The target is a DUF465 domain-containing protein from Bradyrhizobium.

Target sequence: MDRATLLRHLAEAERHVADGERHIARQEELINELRRDGHDLETASEVLATMQQSQVLHLEHRDRILREIDELE

Starting nanobody, numbered sequentially rather than by an antibody scheme: EVQLLESGGGEVQPGGSLRLSCAASGFTVSTSIMSWYRQAPGKQREWVSTISPKGNPYYAESVKGRFTISRDNAKNTLYLQMSSLRAEDTAVYYCATSLRVRIGGILILPLYWGQGTLVTVKP

This is the structural model for those sequences.
């Protein structure tokens, strides 16, 4: 894969990382709101765990792209 | 304890320059993937620049040629030199890193952020 393509993939991967952090923060706010109101937290917590697992994958993917670009330098 | 502390933000005229700093503690900058992100009012946080552990810099298209990411390994500090600033660069700028952490034999990749530093480019 050439350098220009890897750079586009890096930008996309970094965008996914930023989006994932925003989604996690919003979900954490929802959980806090549910806790304050005395509602059940189970479903919202399962969604958060899924978001966190996805974020690990986003970061691992970003790391792989960086390593590949660095090999070309 | 991992900490990232951004500074150097401020008000500047269009075409001006600023240098942002990110003082890091609890980990080594020179062996880490270090990034800058920014968030303008009412917009999503967006990637600005990343420096790899080998020291190679990478930039978003919107800042390429105007911003320079660098680090000072002796001071454990990340920098962002911003030049030719435009109104669209107005944002809170965040320093970030992900670290590999083992908890009970399980590898995780927590992402750490600083508090941010505000850059305002006057109209």
């Amino acid at each position: 894969m050439d350098r220009a393509t890897l750079l586009r993939h890096l930008a996309e991967a970094e965008r996914h990382v930023a989006d994932g952090e925003r989604h996690i923060a919003r979900q954490e706010e929802l959980i806090n709101e549910l806790r304050r109101d005395g509602h059940d937290l189970e479903t919202a917590s399962e969604v958060l765990a899924t978001m966190q697992q996805s974020q690990v994958l986003h970061l691992e993917h970003r790391d792989r792209i960086l390593r590949e670009i660095d090999e070309l330098e | 304890e991992v900490q990232l502390l951004e500074s150097g933000g401020g008000e500047v005229q269009p075409g001006g320059s600023l240098r942002l700093s990110c003082a890091a503690s609890g980990f080594t900058v020179s062996t880490s993937i270090m990034s800058w992100y920014r968030q303008a009012p009412g917009k999503q946080r967006e990637w600005v620049s990343t420096i790899s552990p080998k020291g190679n810099p990478y930039y978003a298209e919107s800042v390429k040629g105007r911003f320079t990411i660098s680090r000072d390994n002796a001071k454990n500090t990340l920098y962002l030199q911003m030049s030719s600033l435009r109104a669209e660069d107005t944002a809170v700028y965040y320093c970030a890193t992900s670290l590999r952490v083992r908890i009970g034999g399980i590898l995780i990749l927590p992402l750490y952020w600083g508090q941010g530093t505000l850059v305002t480019v006057k109209p």

All structures and binding changes described here were predicted computationally, and none was measured in the lab.

## Variant 1: L109K

Leu109, in the binder's CDR3, lay against target Leu59 and Glu60. In a word, the prediction for L109K was better. The lysine kept Leu59, exchanged Glu60 for Val56 and formed a salt bridge with target Asp63, so it probably added charge pairing while still packing through its aliphatic stem. This variant became the baseline.

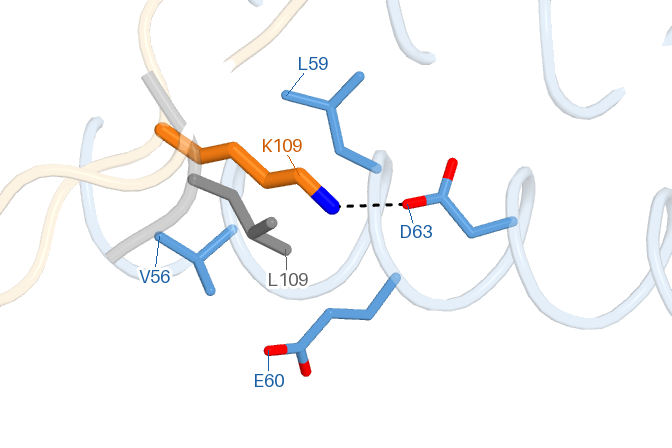
L109K, with the old side chain in gray, the new one in orange, and target Val56, Leu59, Glu60 and Asp63 in blue. Throughout, dashed lines are the polar contacts of just the one model drawn; a bond that most other predictions lack is treated as absent in the text.

## Variant 2: T50K

Thr50 in CDR2 hydrogen-bonded to target Glu14 and rested on Leu66. The T50K variant was predicted to perform far worse than the baseline and was dropped. No reliable pose emerged, so I can only suspect that lysine was too long for the space threonine filled.

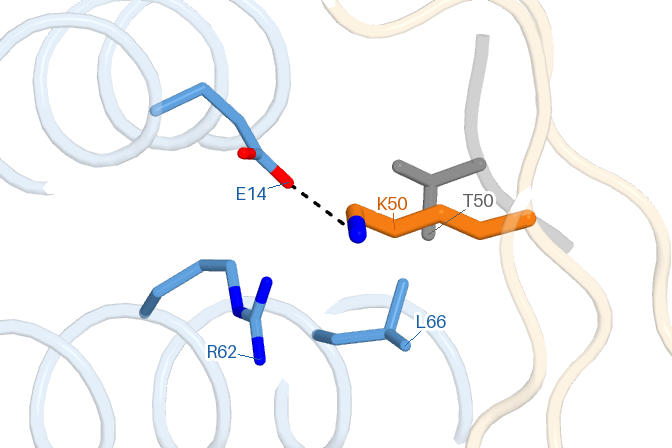
T50K beside target Glu14, Arg62 and Leu66.

## Variant 3: P110R

Pro110 in CDR3 had no consistent contact with the target. In the modelled complex, P110R bound more favorably than the baseline, and it was carried forward. The arginine only grazed target Gln52 and Leu59, but binder Ile108 now reached target Val56, and Lys109 reached Glu60. Replacing the proline may have let the loop settle more closely.

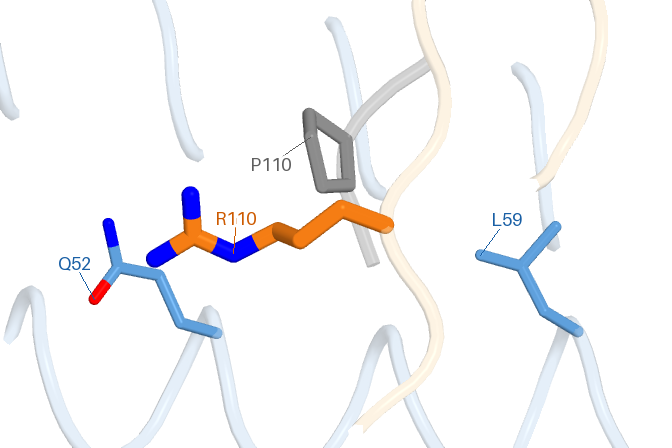
P110R with target Gln52 and Leu59.

## Variant 4: P57A

Pro57 in CDR2 also lacked a steady partner on the target. Compared with the baseline, P57A produced equivalent predicted binding and was not kept. Alanine found no partner either, suggesting that the interface depended little on this side chain.

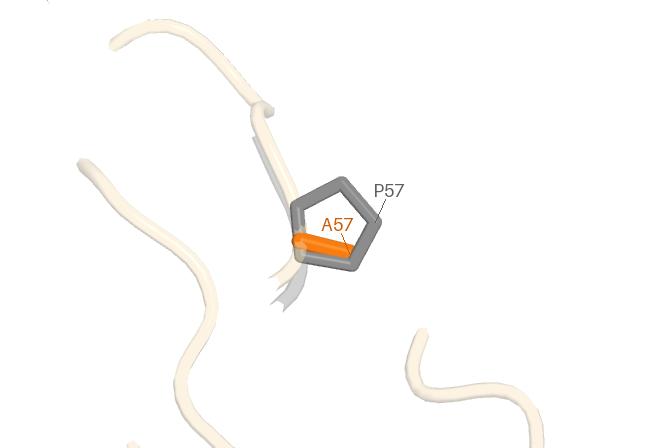
P57A, with no target residue near enough to draw.

## Variant 5: S52I

Ser52 in CDR2 made a hydrogen bond to target Asp70. Per the model, S52I probably lowered affinity sharply, and it was discarded. The binder could not be placed with confidence. Isoleucine's side chain cannot hydrogen-bond, and it likely crowded the carboxylate with nonpolar bulk.

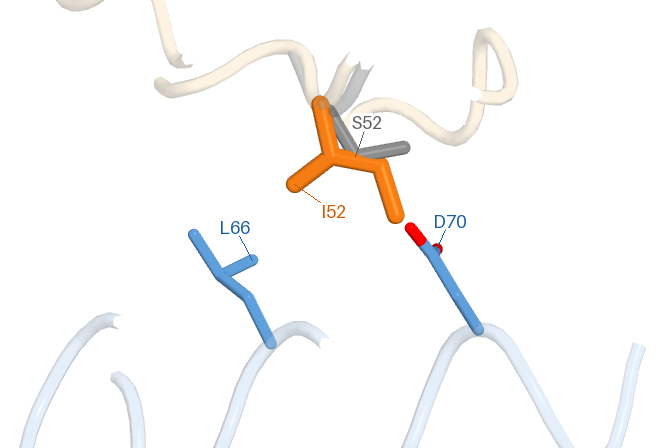
S52I laid onto the earlier design's pose, with target Leu66 and Asp70.

## Variant 6: L111K

Leu111 in CDR3 sat against target Glu21 and Leu59. L111K seemed to diminish predicted affinity greatly, so leucine stayed. The lysine kept both contacts and added Val17, but its charge came close to target Arg62. That repulsion plausibly outweighed any attraction to Glu21.

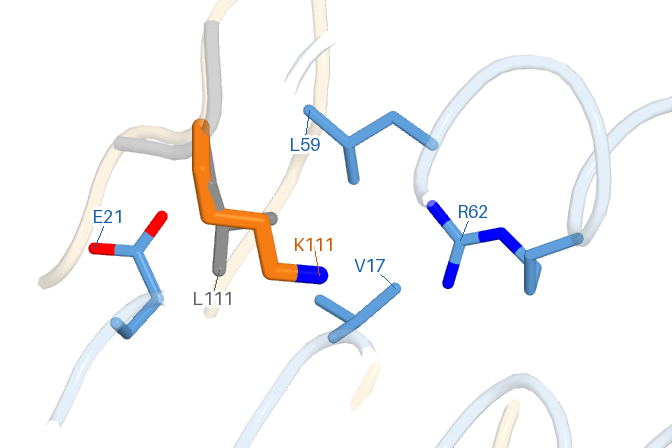
L111K among target Val17, Glu21, Leu59 and Arg62.

## Variant 7: K54R

Lys54 in CDR2 leaned on target Asp70. I would sum up the computed effect of K54R as neutral. Arginine preserved that contact and added a hydrogen bond to the Asp70 backbone, which apparently was worth little. The baseline kept its lysine.

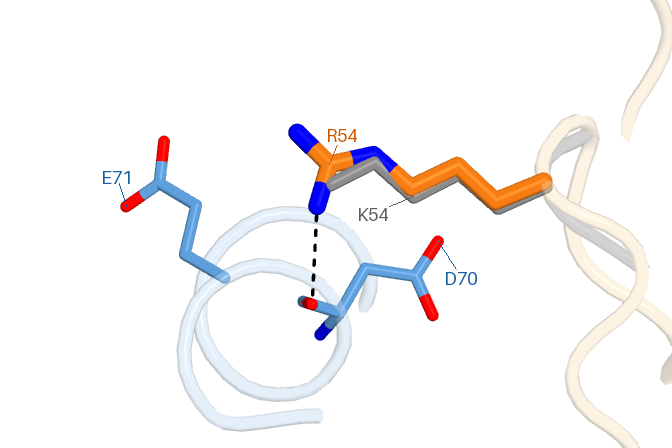
K54R near target Asp70 and Glu71.

## Variant 8: I108W

Ile108 in CDR3 touched target Val56. The I108W variant was predicted to perform on par with the baseline and was set aside. Tryptophan covered target Gln53 as well as Val56, but the ring may have remained too exposed to gain much from burial.

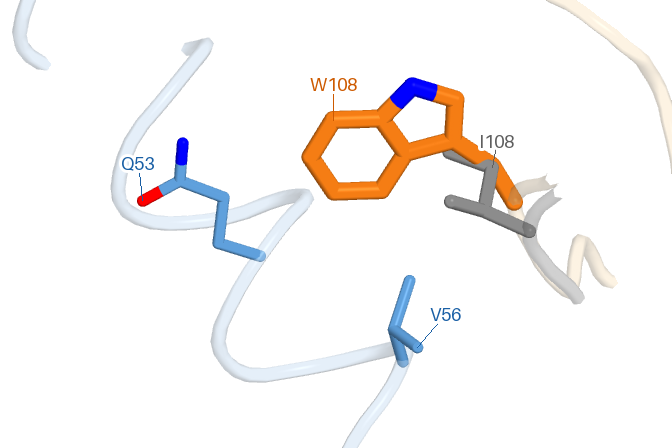
I108W with target Gln53 and Val56.

## Variant 9: S52N

This edit replaced binder Ser52, a hydrogen-bond partner of target Asp70, with asparagine. In the modelled complex, S52N bound less favorably than the baseline and was dropped. Asparagine still bonded to Asp70, but binder Tyr58 lost its own bond to that residue, while binder Thr50 and Lys109 came away from target Leu66 and Glu60, respectively. Together with S52I, this suggested a site too tight for larger side chains, even polar ones.

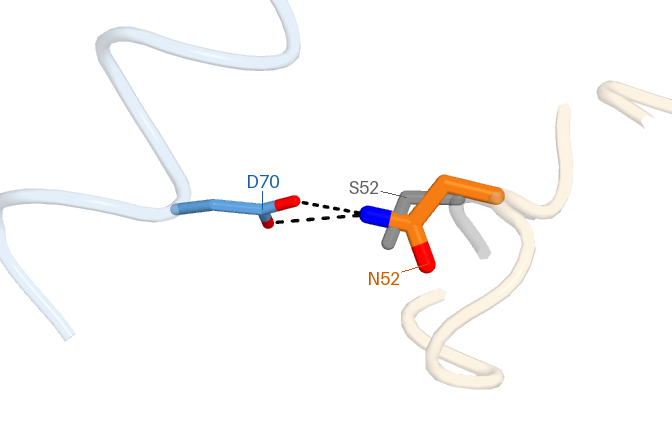
S52N beside target Asp70.

## Variant 10: N56H

Asn56 in CDR2 hydrogen-bonded to target Asp70 and lay against Glu73. N56H gave computed binding equivalent to the baseline's and was not retained. Histidine reproduced both contacts, presumably because its ring can donate a hydrogen bond much as the amide does.

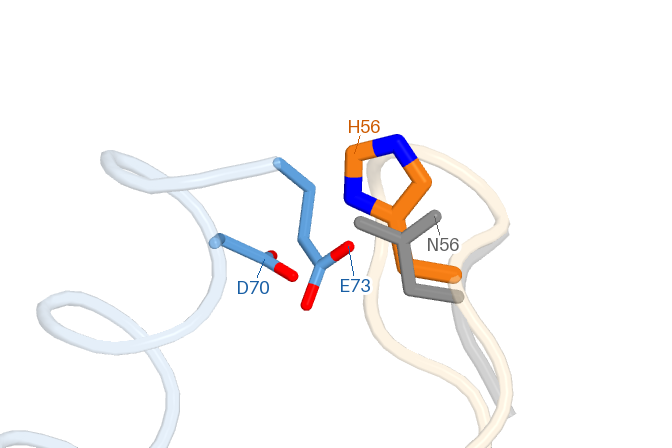
N56H with target Asp70 and Glu73.

## Variant 11: N56T

Here threonine replaced the same binder asparagine, next to target Asp70 and Glu73. According to the model, N56T probably lowered affinity, and the baseline stood. The bond to Asp70 survived, but the contact with Glu73 did not. The shorter, branched side chain may have lacked the reach of asparagine or histidine.

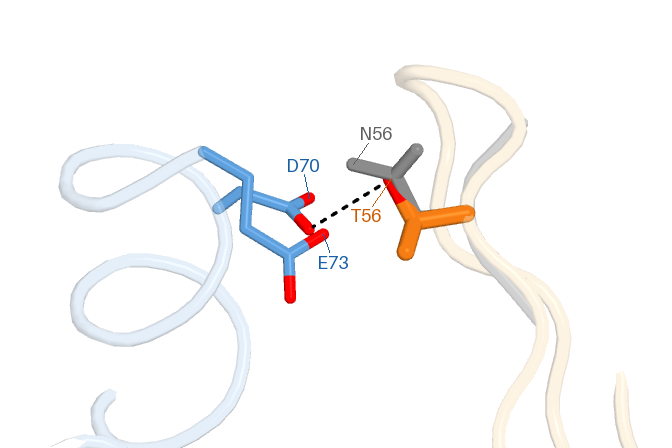
N56T with target Asp70 and Glu73.

## Variant 12: L107T

Leu107 in CDR3 made no lasting contact with the target. L107T seemed to leave predicted affinity intact and was not carried forward. Threonine did not engage the target either, which likely explains the indifference.

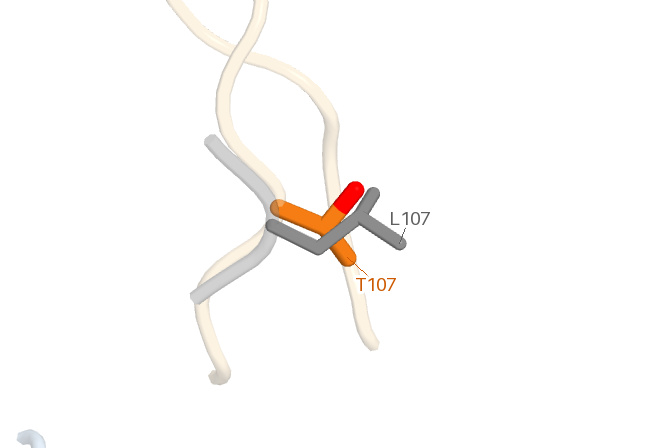
L107T, with no target residue close enough to show.

## Variant 13: S98D

Ser98 in CDR3 touched target Leu59 and hydrogen-bonded to Arg62. My one word for the S98D prediction would be neutral. Aspartate kept Leu59 and formed a salt bridge with Arg62, but it also approached target Asp63, and binder Ile108 slipped off target Val56. The gain and the costs probably cancelled, and serine stayed.

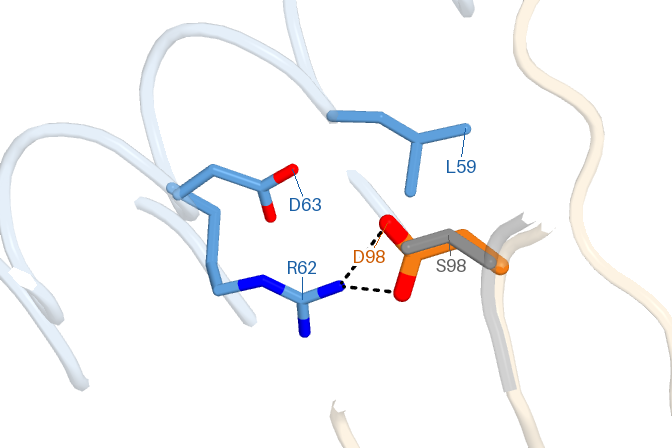
S98D among target Leu59, Arg62 and Asp63.

## Variant 14: S35Y

Ser35 in CDR1 only brushed target Glu14 and Arg62. The S35Y variant was computed to perform far worse than the baseline and was discarded. Tyrosine lay against Arg62 and hydrogen-bonded to it and Asp63. Binder Tyr37 also gained a bond to Arg62, while Ile108 lost target Val56. These contacts do not explain so large a drop, though fitting a ring into a serine's space may have strained the interface.

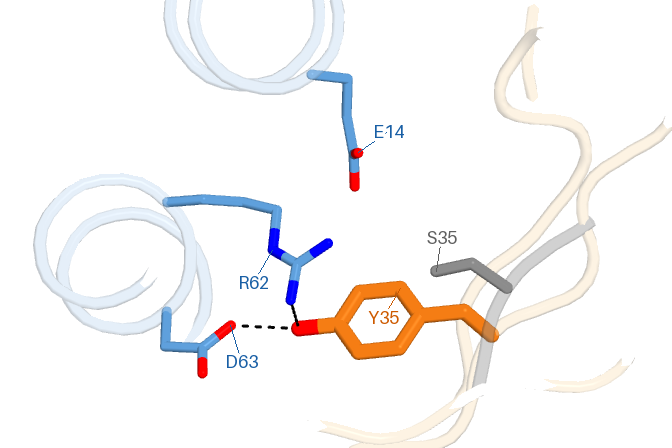
S35Y with target Glu14, Arg62 and Asp63.

## Variant 15: N56E

This edit put glutamate in place of binder Asn56, which contacted target Asp70 and Glu73. Relative to the baseline, N56E produced much looser predicted binding and was dropped. There was no trustworthy pose to inspect, but a carboxylate between two acidic residues would likely be repelled, and it could not donate the hydrogen bond that asparagine, histidine and threonine all supplied.

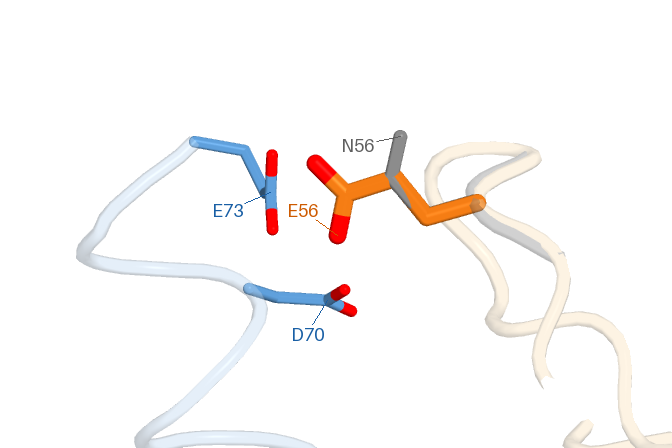
N56E laid onto the earlier design's pose, with target Asp70 and Glu73.

## Variant 16: Y58G

Tyr58 in CDR2 nestled against target Leu7, Leu10, Leu66 and Ile69 and hydrogen-bonded to Asp70. Y58G seemed to enhance predicted affinity, and it entered the baseline. Glycine merely skimmed Leu7 and Leu10, and binder Lys109 lost target Glu60. In exchange, binder Ser35 bonded to target Arg62, the Lys54 backbone bonded to Asp70, and Asn56 met Ile69. Removing the ring may have let CDR2 reseat, although the contacts alone do not show why that outweighed the lost packing.

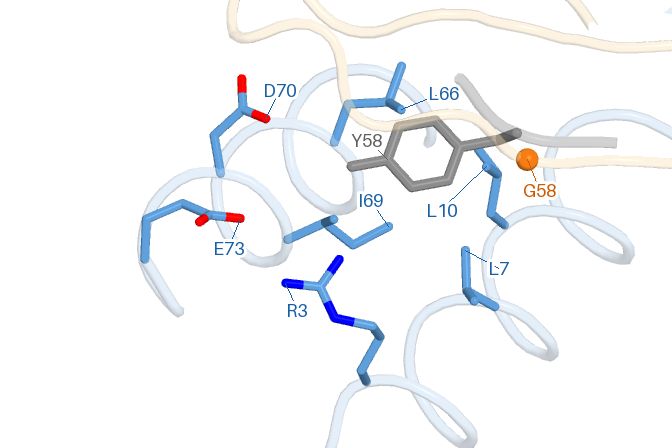
Y58G with target Arg3, Leu7, Leu10, Leu66, Ile69, Asp70 and Glu73.

## The final design and what the predictions favor

The best design combined L109K, P110R and Y58G. It was predicted to bind far better than the starting nanobody, with a confidently modelled interface.

Final sequence: EVQLLESGGGEVQPGGSLRLSCAASGFTVSTSIMSWYRQAPGKQREWVSTISPKGNPGYAESVKGRFTISRDNAKNTLYLQMSSLRAEDTAVYYCATSLRVRIGGILIKRLYWGQGTLVTVKP

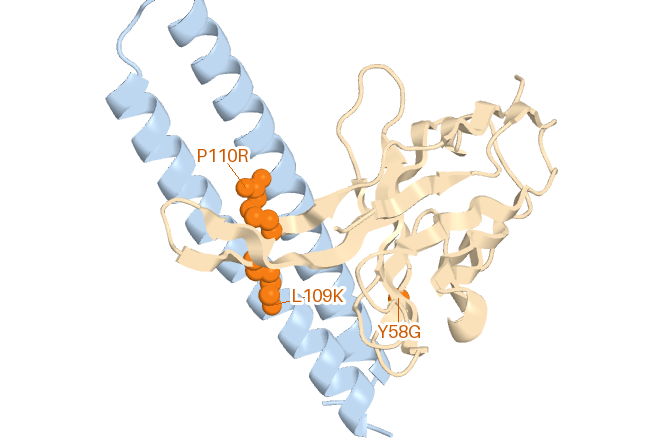
The final complex, with the target in pale blue, the binder in pale orange and the side chains that differ from the start as orange spheres.

On this largely helical site, the predictions favored nonpolar packing interspersed with hydrogen bonds to charged residues. In the binder's framework, Trp47 covered target Leu10 and Ala11, while Tyr37, Gln44 and Trp113 bonded to Glu14, Arg22 and Glu21, respectively. Ile33 in CDR1 rested on target Asp63 and Leu66. None of these binder positions was varied.

In CDR2, the predictions favored compact Thr50 by target Glu14 and hydrogen-bond donors around Asp70: a small serine at 52, lysine or arginine at 54, and asparagine or histidine at 56. Glycine was preferred to tyrosine at 58. In CDR3, they favored Lys109 paired with target Asp63, arginine over proline at 110, and nonpolar Leu111 against target Val17, Glu21 and Leu59. The edits at binder positions 57, 98, 107 and 108 made little difference.

They disfavored larger side chains at binder positions 35, 50 and 52, threonine or an acid at 56, and a positive charge at 111 near target Arg62.